# Mutating a nanobody against a DUF1486 family protein

The target is a DUF1486 family protein from *Haloquadratum walsbyi*.

Target sequence: MTLSSRQIEATRAYYQSIDQDNYTKLTSLLTPEFTHQRSDQTLAGREQFVQFMRDERPVTDTTHVVESIYTDNNEVAVRGRLVQDGELLFEFVDIFSFDEDSMSGLQTYTQ

Starting nanobody, numbered sequentially rather than by an antibody scheme: QVQLQESGGGLVQAGGSLRLSCAASGRDSSLNIMGWFRQAPGKEREFVAAIVWTINKPNYADSVKGRFTISRDNAKNTVYLQMNSLKPEDTAVYYCAAKHDFFSWRNMDYWGQGTQVTVSS

Computed backbone of the complex, before any changes:
């Protein structure tokens, strides 16, 4: 299995872990220094990010619908939609940075 | 550009009630969180209550649970804060706030100018 294929698999597991409230699995996908950046927020550090996702999200019980995946040189870009109960919440582009098999960063763009 | 206008503040005796209103104007109907923060003199601004618009899900600070109720009027782009059983410690300037995303209860995109609520003993 190529490195790119493992990074795509990790990217799908990222969304599945969030959608299934599996924060142990989520933690296992991330480097200790993982940083999530949005226009309005930066969460630095794996433990801080996972704590936020577990305890502080305004909306839970959602599904990430992955529409397209693009890869290049240790980055994976995802275009998708977040839905809840069949209702679109927003569209997104996520850009994951990898250190080998582990995610070192995520930049999220929404509309 | 979204603008937020609060109303309904005032002076009330302890144990009394007030209802705050916040109307959003402008052409951006994609606001996903609207709510209320407050700031007492000498203290930091603190979260009071907010609602996730699309799923009509409220969230409350522990200090106001059971006493305050947030609601929305979708047709008027307005949120309301019904404040019951008011205590002197609820005295503060109350700010309406809103944001486009719903990823956190903080980092609001828009703020109102504030309305004073004073609760006397």
């Amino acid at each position: 299995m190529t490195l790119s294929s493992r990074q795509i698999e990790a990217t799908r597991a990222y969304y599945q872990s969030i959608d299934q409230d599996n924060y142990t699995k989520l933690t296992s996908l991330l480097t200790p220094e993982f940083t999530h950046q949005r226009s309005d927020q930066t969460l630095a550090g794996r433990e801080q990010f996972v704590q936020f996702m577990r305890d502080e999200r305004p909306v839970t019980d959602t599904t990430h619908v992955v529409e397209s995946i693009y890869t290049d040189n240790n980055e994976v870009a995802v275009r998708g939609r977040l839905v809840q109960d069949g209702e679109l919440l927003f569209e997104f582009v996520d850009i994951f940075s990898f250190d080998e098999d582990s995610m070192s960063g995520l930049q999220t763009y929404t509309q | 550009q979204v603008q937020l206008q609060e109303s309904g503040g005032g002076l009330v005796q302890a144990g009394g009630s007030l209802r705050l209103s916040c109307a959003a104007s402008g052409r951006d109907s994609s606001l996903n969180i609207m709510g209320w923060f407050r700031q007492a003199p000498g203290k930091e601004r603190e979260f009071v209550a907010a609602i996730v618009w699309t799923i009509n899900k409220p969230n409350y600070a522990d200090s106001v649970k059971g006493r305050f109720t947030i609601s929305r009027d979708n047709a008027k782009n307005t949120v309301y804060l019904q404040m019951n059983s008011l205590k002197p410690e609820d005295t503060a300037v109350y700010y309406c706030a809103a944001k486009h995303d719903f990823f956190s209860w903080r980092n609001m995109d828009y703020w109102g100018q504030g309305t004073q609520v004073t609760v006397s003993s």

Every structure here, like every gain, loss or neutral effect, is a computational estimate rather than a measurement.

## The binder's CDR loops

The first variant, I55S/F103W/W105F, underperforms the starting design in silico. It makes a CDR2 position polar and exchanges two aromatics in CDR3. Neither design can be placed reliably on the target, so contacts cannot explain the difference.

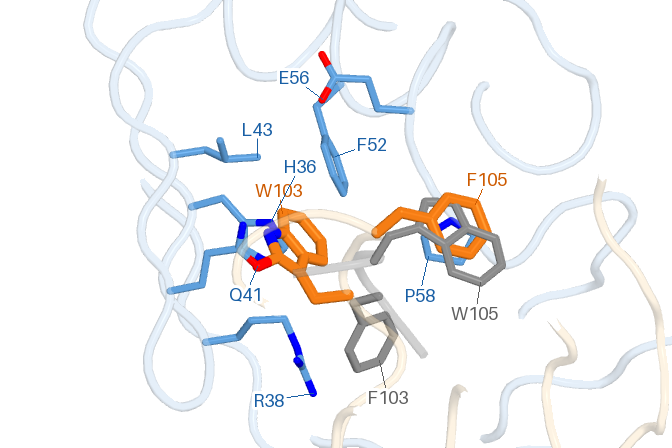
Binder mutations F103W/W105F near target R38, F52 and P58, with old side chains gray, new ones orange and target residues blue. These views use one predicted model apiece and draw its polar contacts as dashes; the text counts only contacts that most of the models share.

D101K/F103S/N107R is also predicted to impair binding relative to the start. CDR3 becomes more positive and loses an aromatic ring, and its placement remains uncertain.

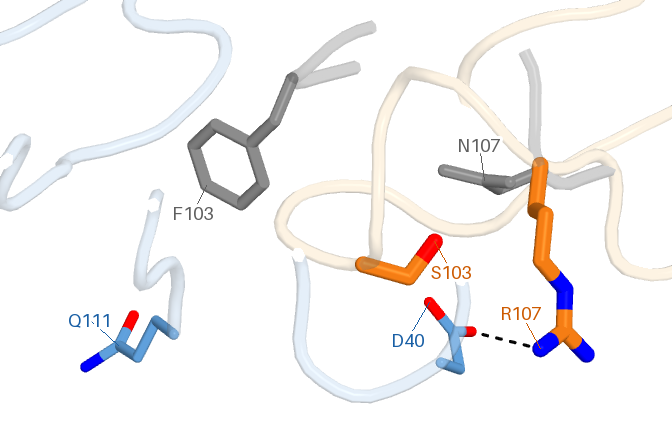
F103S/N107R near target D40 and Q111, with the old binder laid onto the new pose.

N32S/I55F/F102Y, with a mutation in each CDR, is predicted to be harmful. A shorter polar side chain, a new ring and an added hydroxyl still yield no dependable interface, and the start remains the running best.

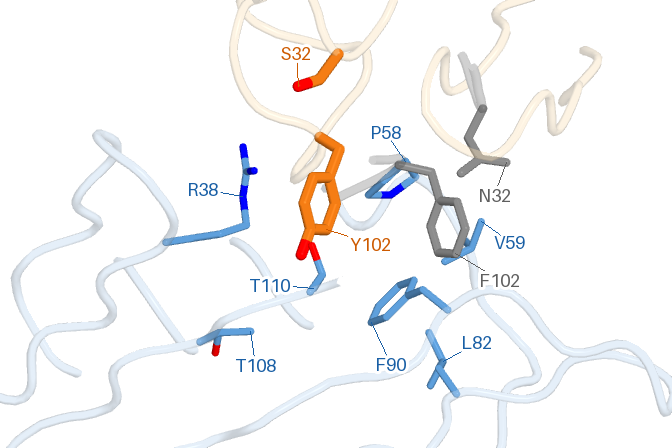
F102Y and N32S, shown with target R38, P58, V59 and F90.

The CDR3 pair F103L/R106T outperforms the start in silico and becomes the running best. A defined interface now appears: binder L103 lies against target R38, D40, F90 and T110, and makes a backbone hydrogen bond to R38. Leucine plausibly fits between the target's aromatic ring and the aliphatic stem of its arginine more easily than a broad, rigid phenyl group. Binder T106 has no lasting contact, though this variant cannot separate the two mutations.

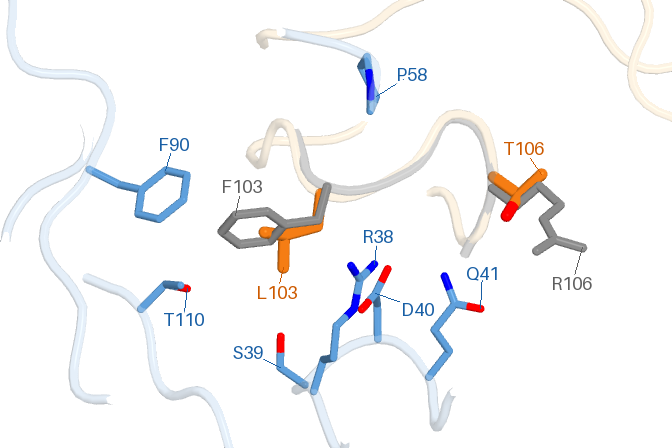
F103L/R106T, shown with target R38, D40, F90 and T110.

## Around target D40 and Q41

V52G/F102R/S104A is predicted to be very harmful. In the running best, binder V52 in CDR2 rests on target P58 and V59, while binder F102 covers target V59, L89 and F90. Binder S104 hydrogen-bonds to target D40 and touches target F52. The variant has no trustworthy pose, and lost packing, a charge on a nonpolar patch or the missing hydroxyl could each be responsible.

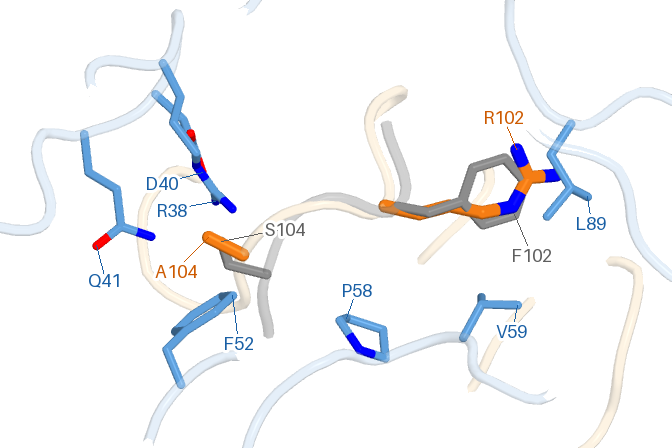
F102R/S104A laid onto the earlier design's pose, near target D40, F52, V59 and L89.

With I33V/L103F/S104T, the design underperforms badly in silico. Binder I33, in CDR1, had leaned on target P58, and valine shortens it. The other mutations enlarge the residues facing target R38 and D40. These substitutions are chemically mild, so the loss of a defined interface suggests that shape matters at one or more of these sites.

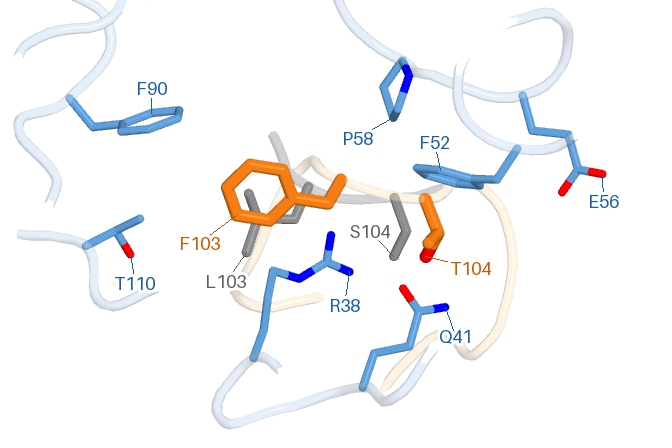
L103F/S104T among target R38, Q41, F52 and F90.

N107G alone is predicted to impair binding severely. This CDR3 asparagine sits against target D40 and hydrogen-bonds to target Q41. Glycine removes the side chain and loosens the backbone, either of which might explain why the binder no longer settles into a clear position.

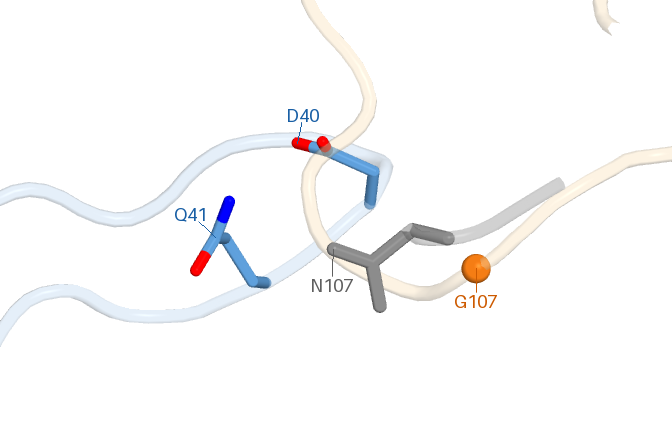
N107G laid onto the earlier design's pose, beside target D40 and Q41.

D101N underperforms the running best in silico. Binder D101 lies close to target D40, so removing one of the two negative charges looks attractive on paper. Yet the pose becomes uncertain in this background, a result the contacts do not explain.

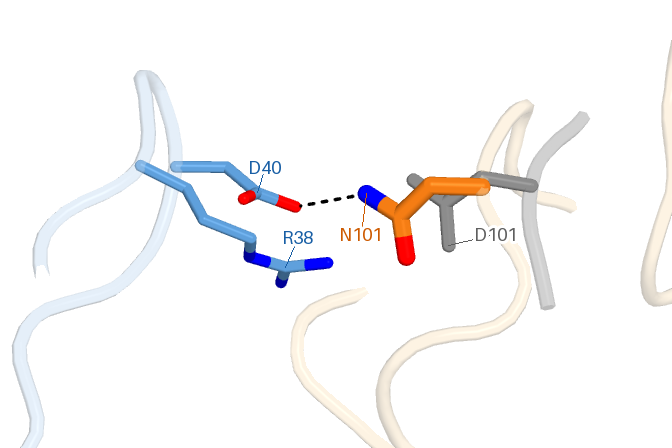
D101N beside target R38 and D40.

## CDR3 between target F90, D40 and P58

F102I is predicted to be helpful and joins F103L/R106T in the running best. The isoleucine keeps the packing against target L89 and F90 but gives up target V59, while binder V52 loses its contact with target P58. Since contacts are shed, the gain may reflect a more comfortable fit of the branched side chain on this hydrophobic patch.

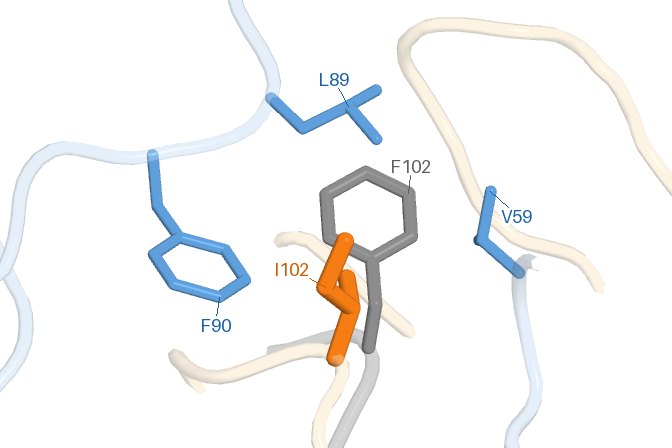
F102I with target V59, L89 and F90.

On that background, D101A is predicted to be strongly harmful. Alanine removes the like-charge pairing with target D40, but no reliable pose remains. A polar side chain here may help to shape or solvate CDR3, although the contacts do not show this.

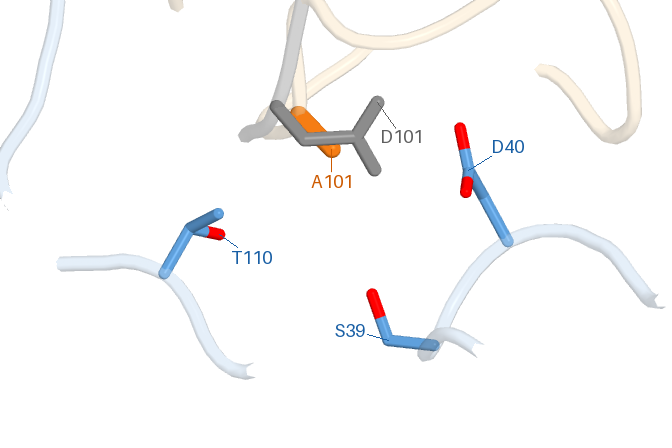
D101A near target S39, D40 and T110.

W105Y underperforms in silico. Tyrosine still lies on target P58, as tryptophan did, and new hydrogen bonds form from binder S104 and T106 to target Q41, and from binder N107 to the backbone of target D40. They do not compensate. Proline packs well against aromatic faces, and the broader indole probably covers it better.

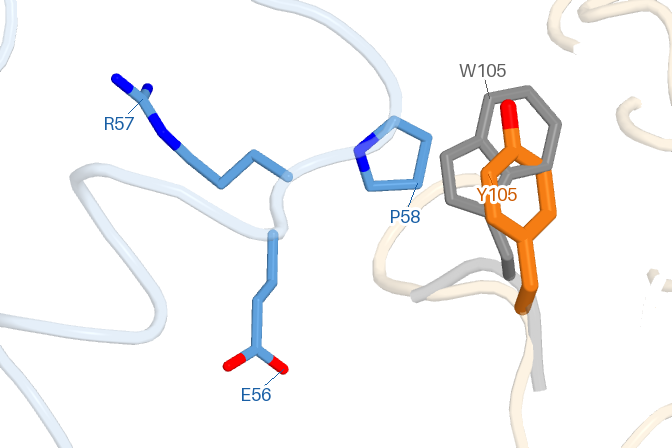
W105Y beside target E56, R57 and P58.

I33L/I102V is predicted to impair binding greatly. The two binder isoleucines had supplied nonpolar contacts, I33 to target P58 and I102 to target L89 and F90. With one branch moved and the other side chain shortened, the interface is no longer well defined, suggesting that hydrophobicity alone is insufficient.

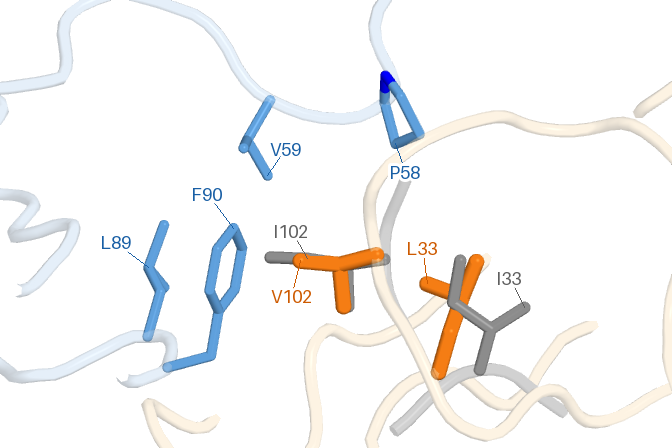
I102V and I33L with target P58, V59, L89 and F90.

The single reversion L103F underperforms by a wide margin in silico. Leucine had nestled against target R38, F90 and T110, with its backbone hydrogen bond to R38, whereas phenylalanine leaves no credible pose. Because binder T106 is retained, this isolates the importance of L103 and supports the idea that the site is a poor fit for a ring.

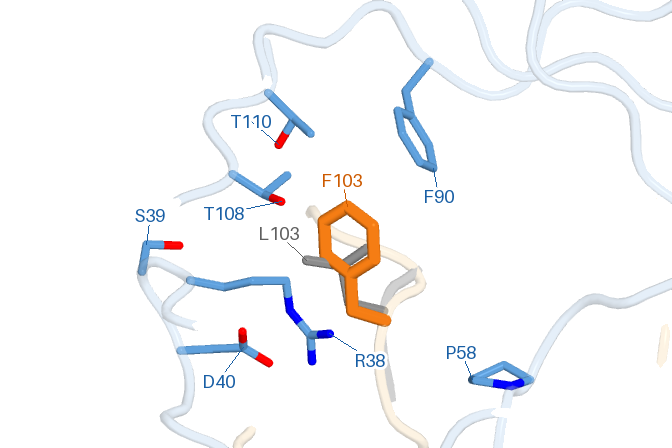
L103F among target R38, D40, F90 and T110.

## The target's P58 and V59 loop

K57H/W105V is predicted to be very harmful. Both original residues engage target P58: binder K57, in CDR2, hydrogen-bonds to its backbone, and binder W105 packs against it. The variant cannot be placed with confidence, perhaps because both holds on the proline are disturbed at once.

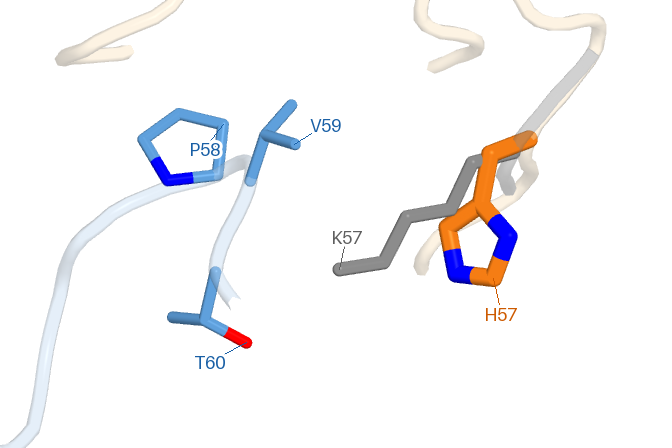
K57H laid onto the earlier design's pose, near target P58, V59 and T60.

W105F is predicted to impair binding. Like tyrosine, phenylalanine stays on target P58, and the same extra hydrogen bonds to target Q41 and the D40 backbone appear. Smaller rings fall short with or without a hydroxyl, which points to the indole itself as the useful feature.

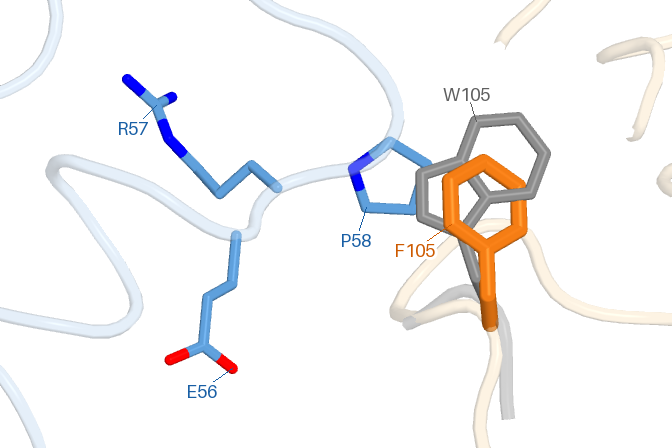
W105F beside target E56, R57 and P58.

In silico, I55Y/K99R underperforms heavily. Binder I55 had rested on target V59, and binder K99, in CDR3, had formed a salt bridge with target D40. Tyrosine adds bulk, while arginine keeps the charge but changes its reach and geometry. Either could account for the loss of a settled pose.

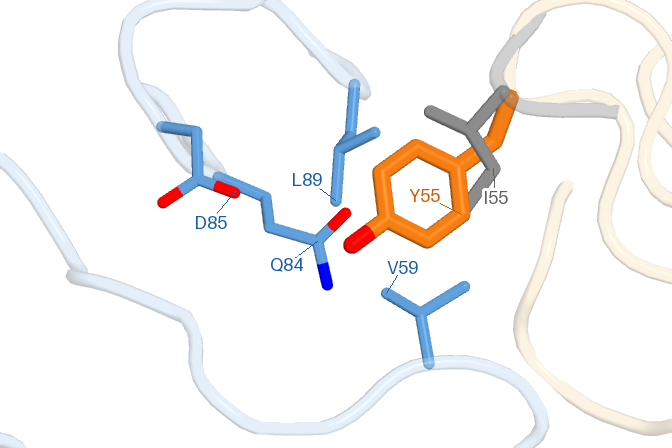
I55Y laid onto the earlier design's pose, near target V59, Q84 and L89.

## CDR1 and CDR2 beside the target's strand

N32G/T54K/K57N is predicted to improve binding, and all three mutations enter the running best. Binder N32 and T54 had only grazed target L89. G32 makes no persistent contact, but K54 lies along target E87, forms a salt bridge with it and hydrogen-bonds to the backbone of target L88. Binder N57 preserves the hydrogen bond to the backbone of target P58, so that bond needs no positive charge. The new lysine's reach and charge are the most visible explanation, though its contribution is not isolated.

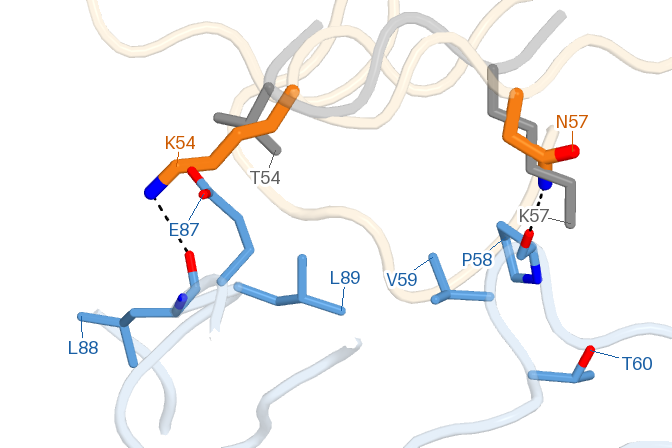
T54K/K57N with target P58, E87, L88 and L89.

## CDR3 beside target S39

Applied to this running best, D101N is predicted to be harmless but no better, and it is not kept. Asparagine trades the like-charge pairing with target D40 for a hydrogen bond to target S39. The same mutation underperformed earlier, so its effect seems to depend on the surrounding sequence.

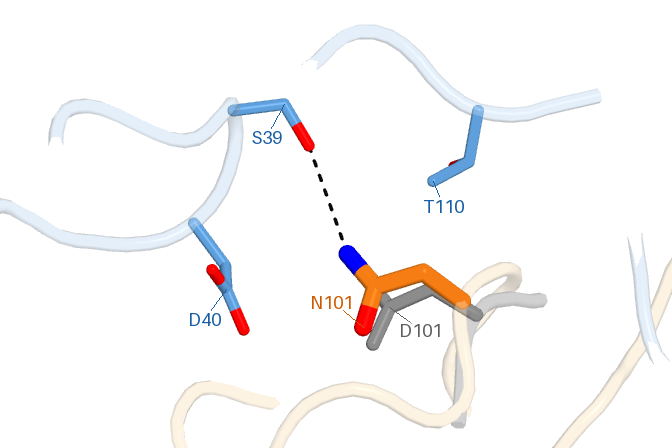
D101N with target S39, D40 and T110.

H100S/D101N performs about level with the running best in silico and is not carried forward. Binder N101 again bonds to target S39, while neither histidine nor serine at binder position 100 holds a consistent contact, which fits the lack of effect.

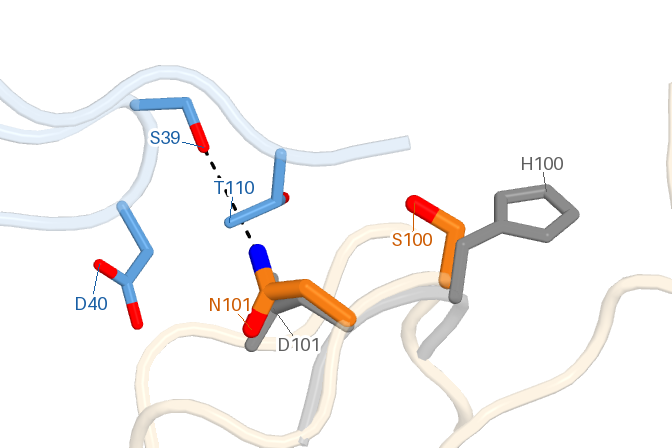
D101N and H100S near target S39, D40 and T110.

## The whole interface

The overall best design carries N32G/T54K/K57N/F102I/F103L/R106T. It far outperforms the start in silico, and its interface is predicted with moderate confidence.

Final sequence: QVQLQESGGGLVQAGGSLRLSCAASGRDSSLGIMGWFRQAPGKEREFVAAIVWKINNPNYADSVKGRFTISRDNAKNTVYLQMNSLKPEDTAVYYCAAKHDILSWTNMDYWGQGTQVTVSS

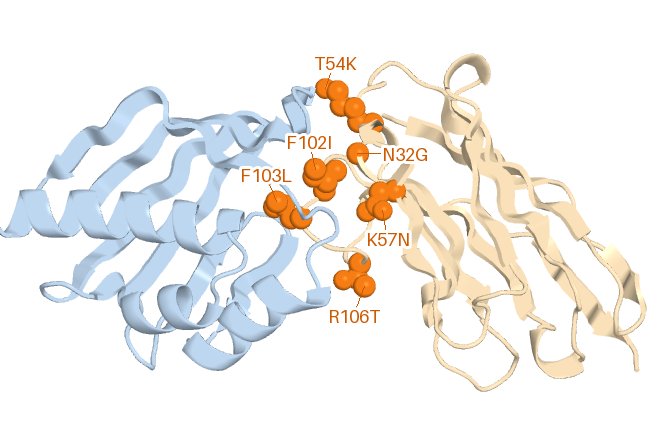
The final complex, with the target pale blue, the binder pale orange and side chains that differ from the start as orange spheres.

The predictions favor a CDR3 with closely fitted hydrophobic side chains: isoleucine at 102 on target L89 and F90, leucine at 103 among target R38, D40, F90 and T110, and tryptophan at 105 on target P58. Single mutations support each choice. Binder I33, V52 and I55 extend the aliphatic packing over target P58 and V59, although they were changed only in combinations.

Around this core, the models favor complementary polar groups, again on evidence from combined mutations. Binder K99 and S104 meet target D40, binder K54 meets target E87 and the L88 backbone, and a hydrogen-bond donor at binder position 57 meets the backbone of target P58. Asparagine is much preferred to glycine at binder position 107, even though it is not among the final contacts. Binder position 101 accepts aspartate or, in the final background, asparagine.

In the binder, the predictions argue against phenylalanine at 103, smaller rings at 105, alanine at 101 and glycine at 107. They also caution against assuming that an extra hydrogen bond or a relieved charge repulsion will help, since on this surface the fit of the side chains appears to count for more.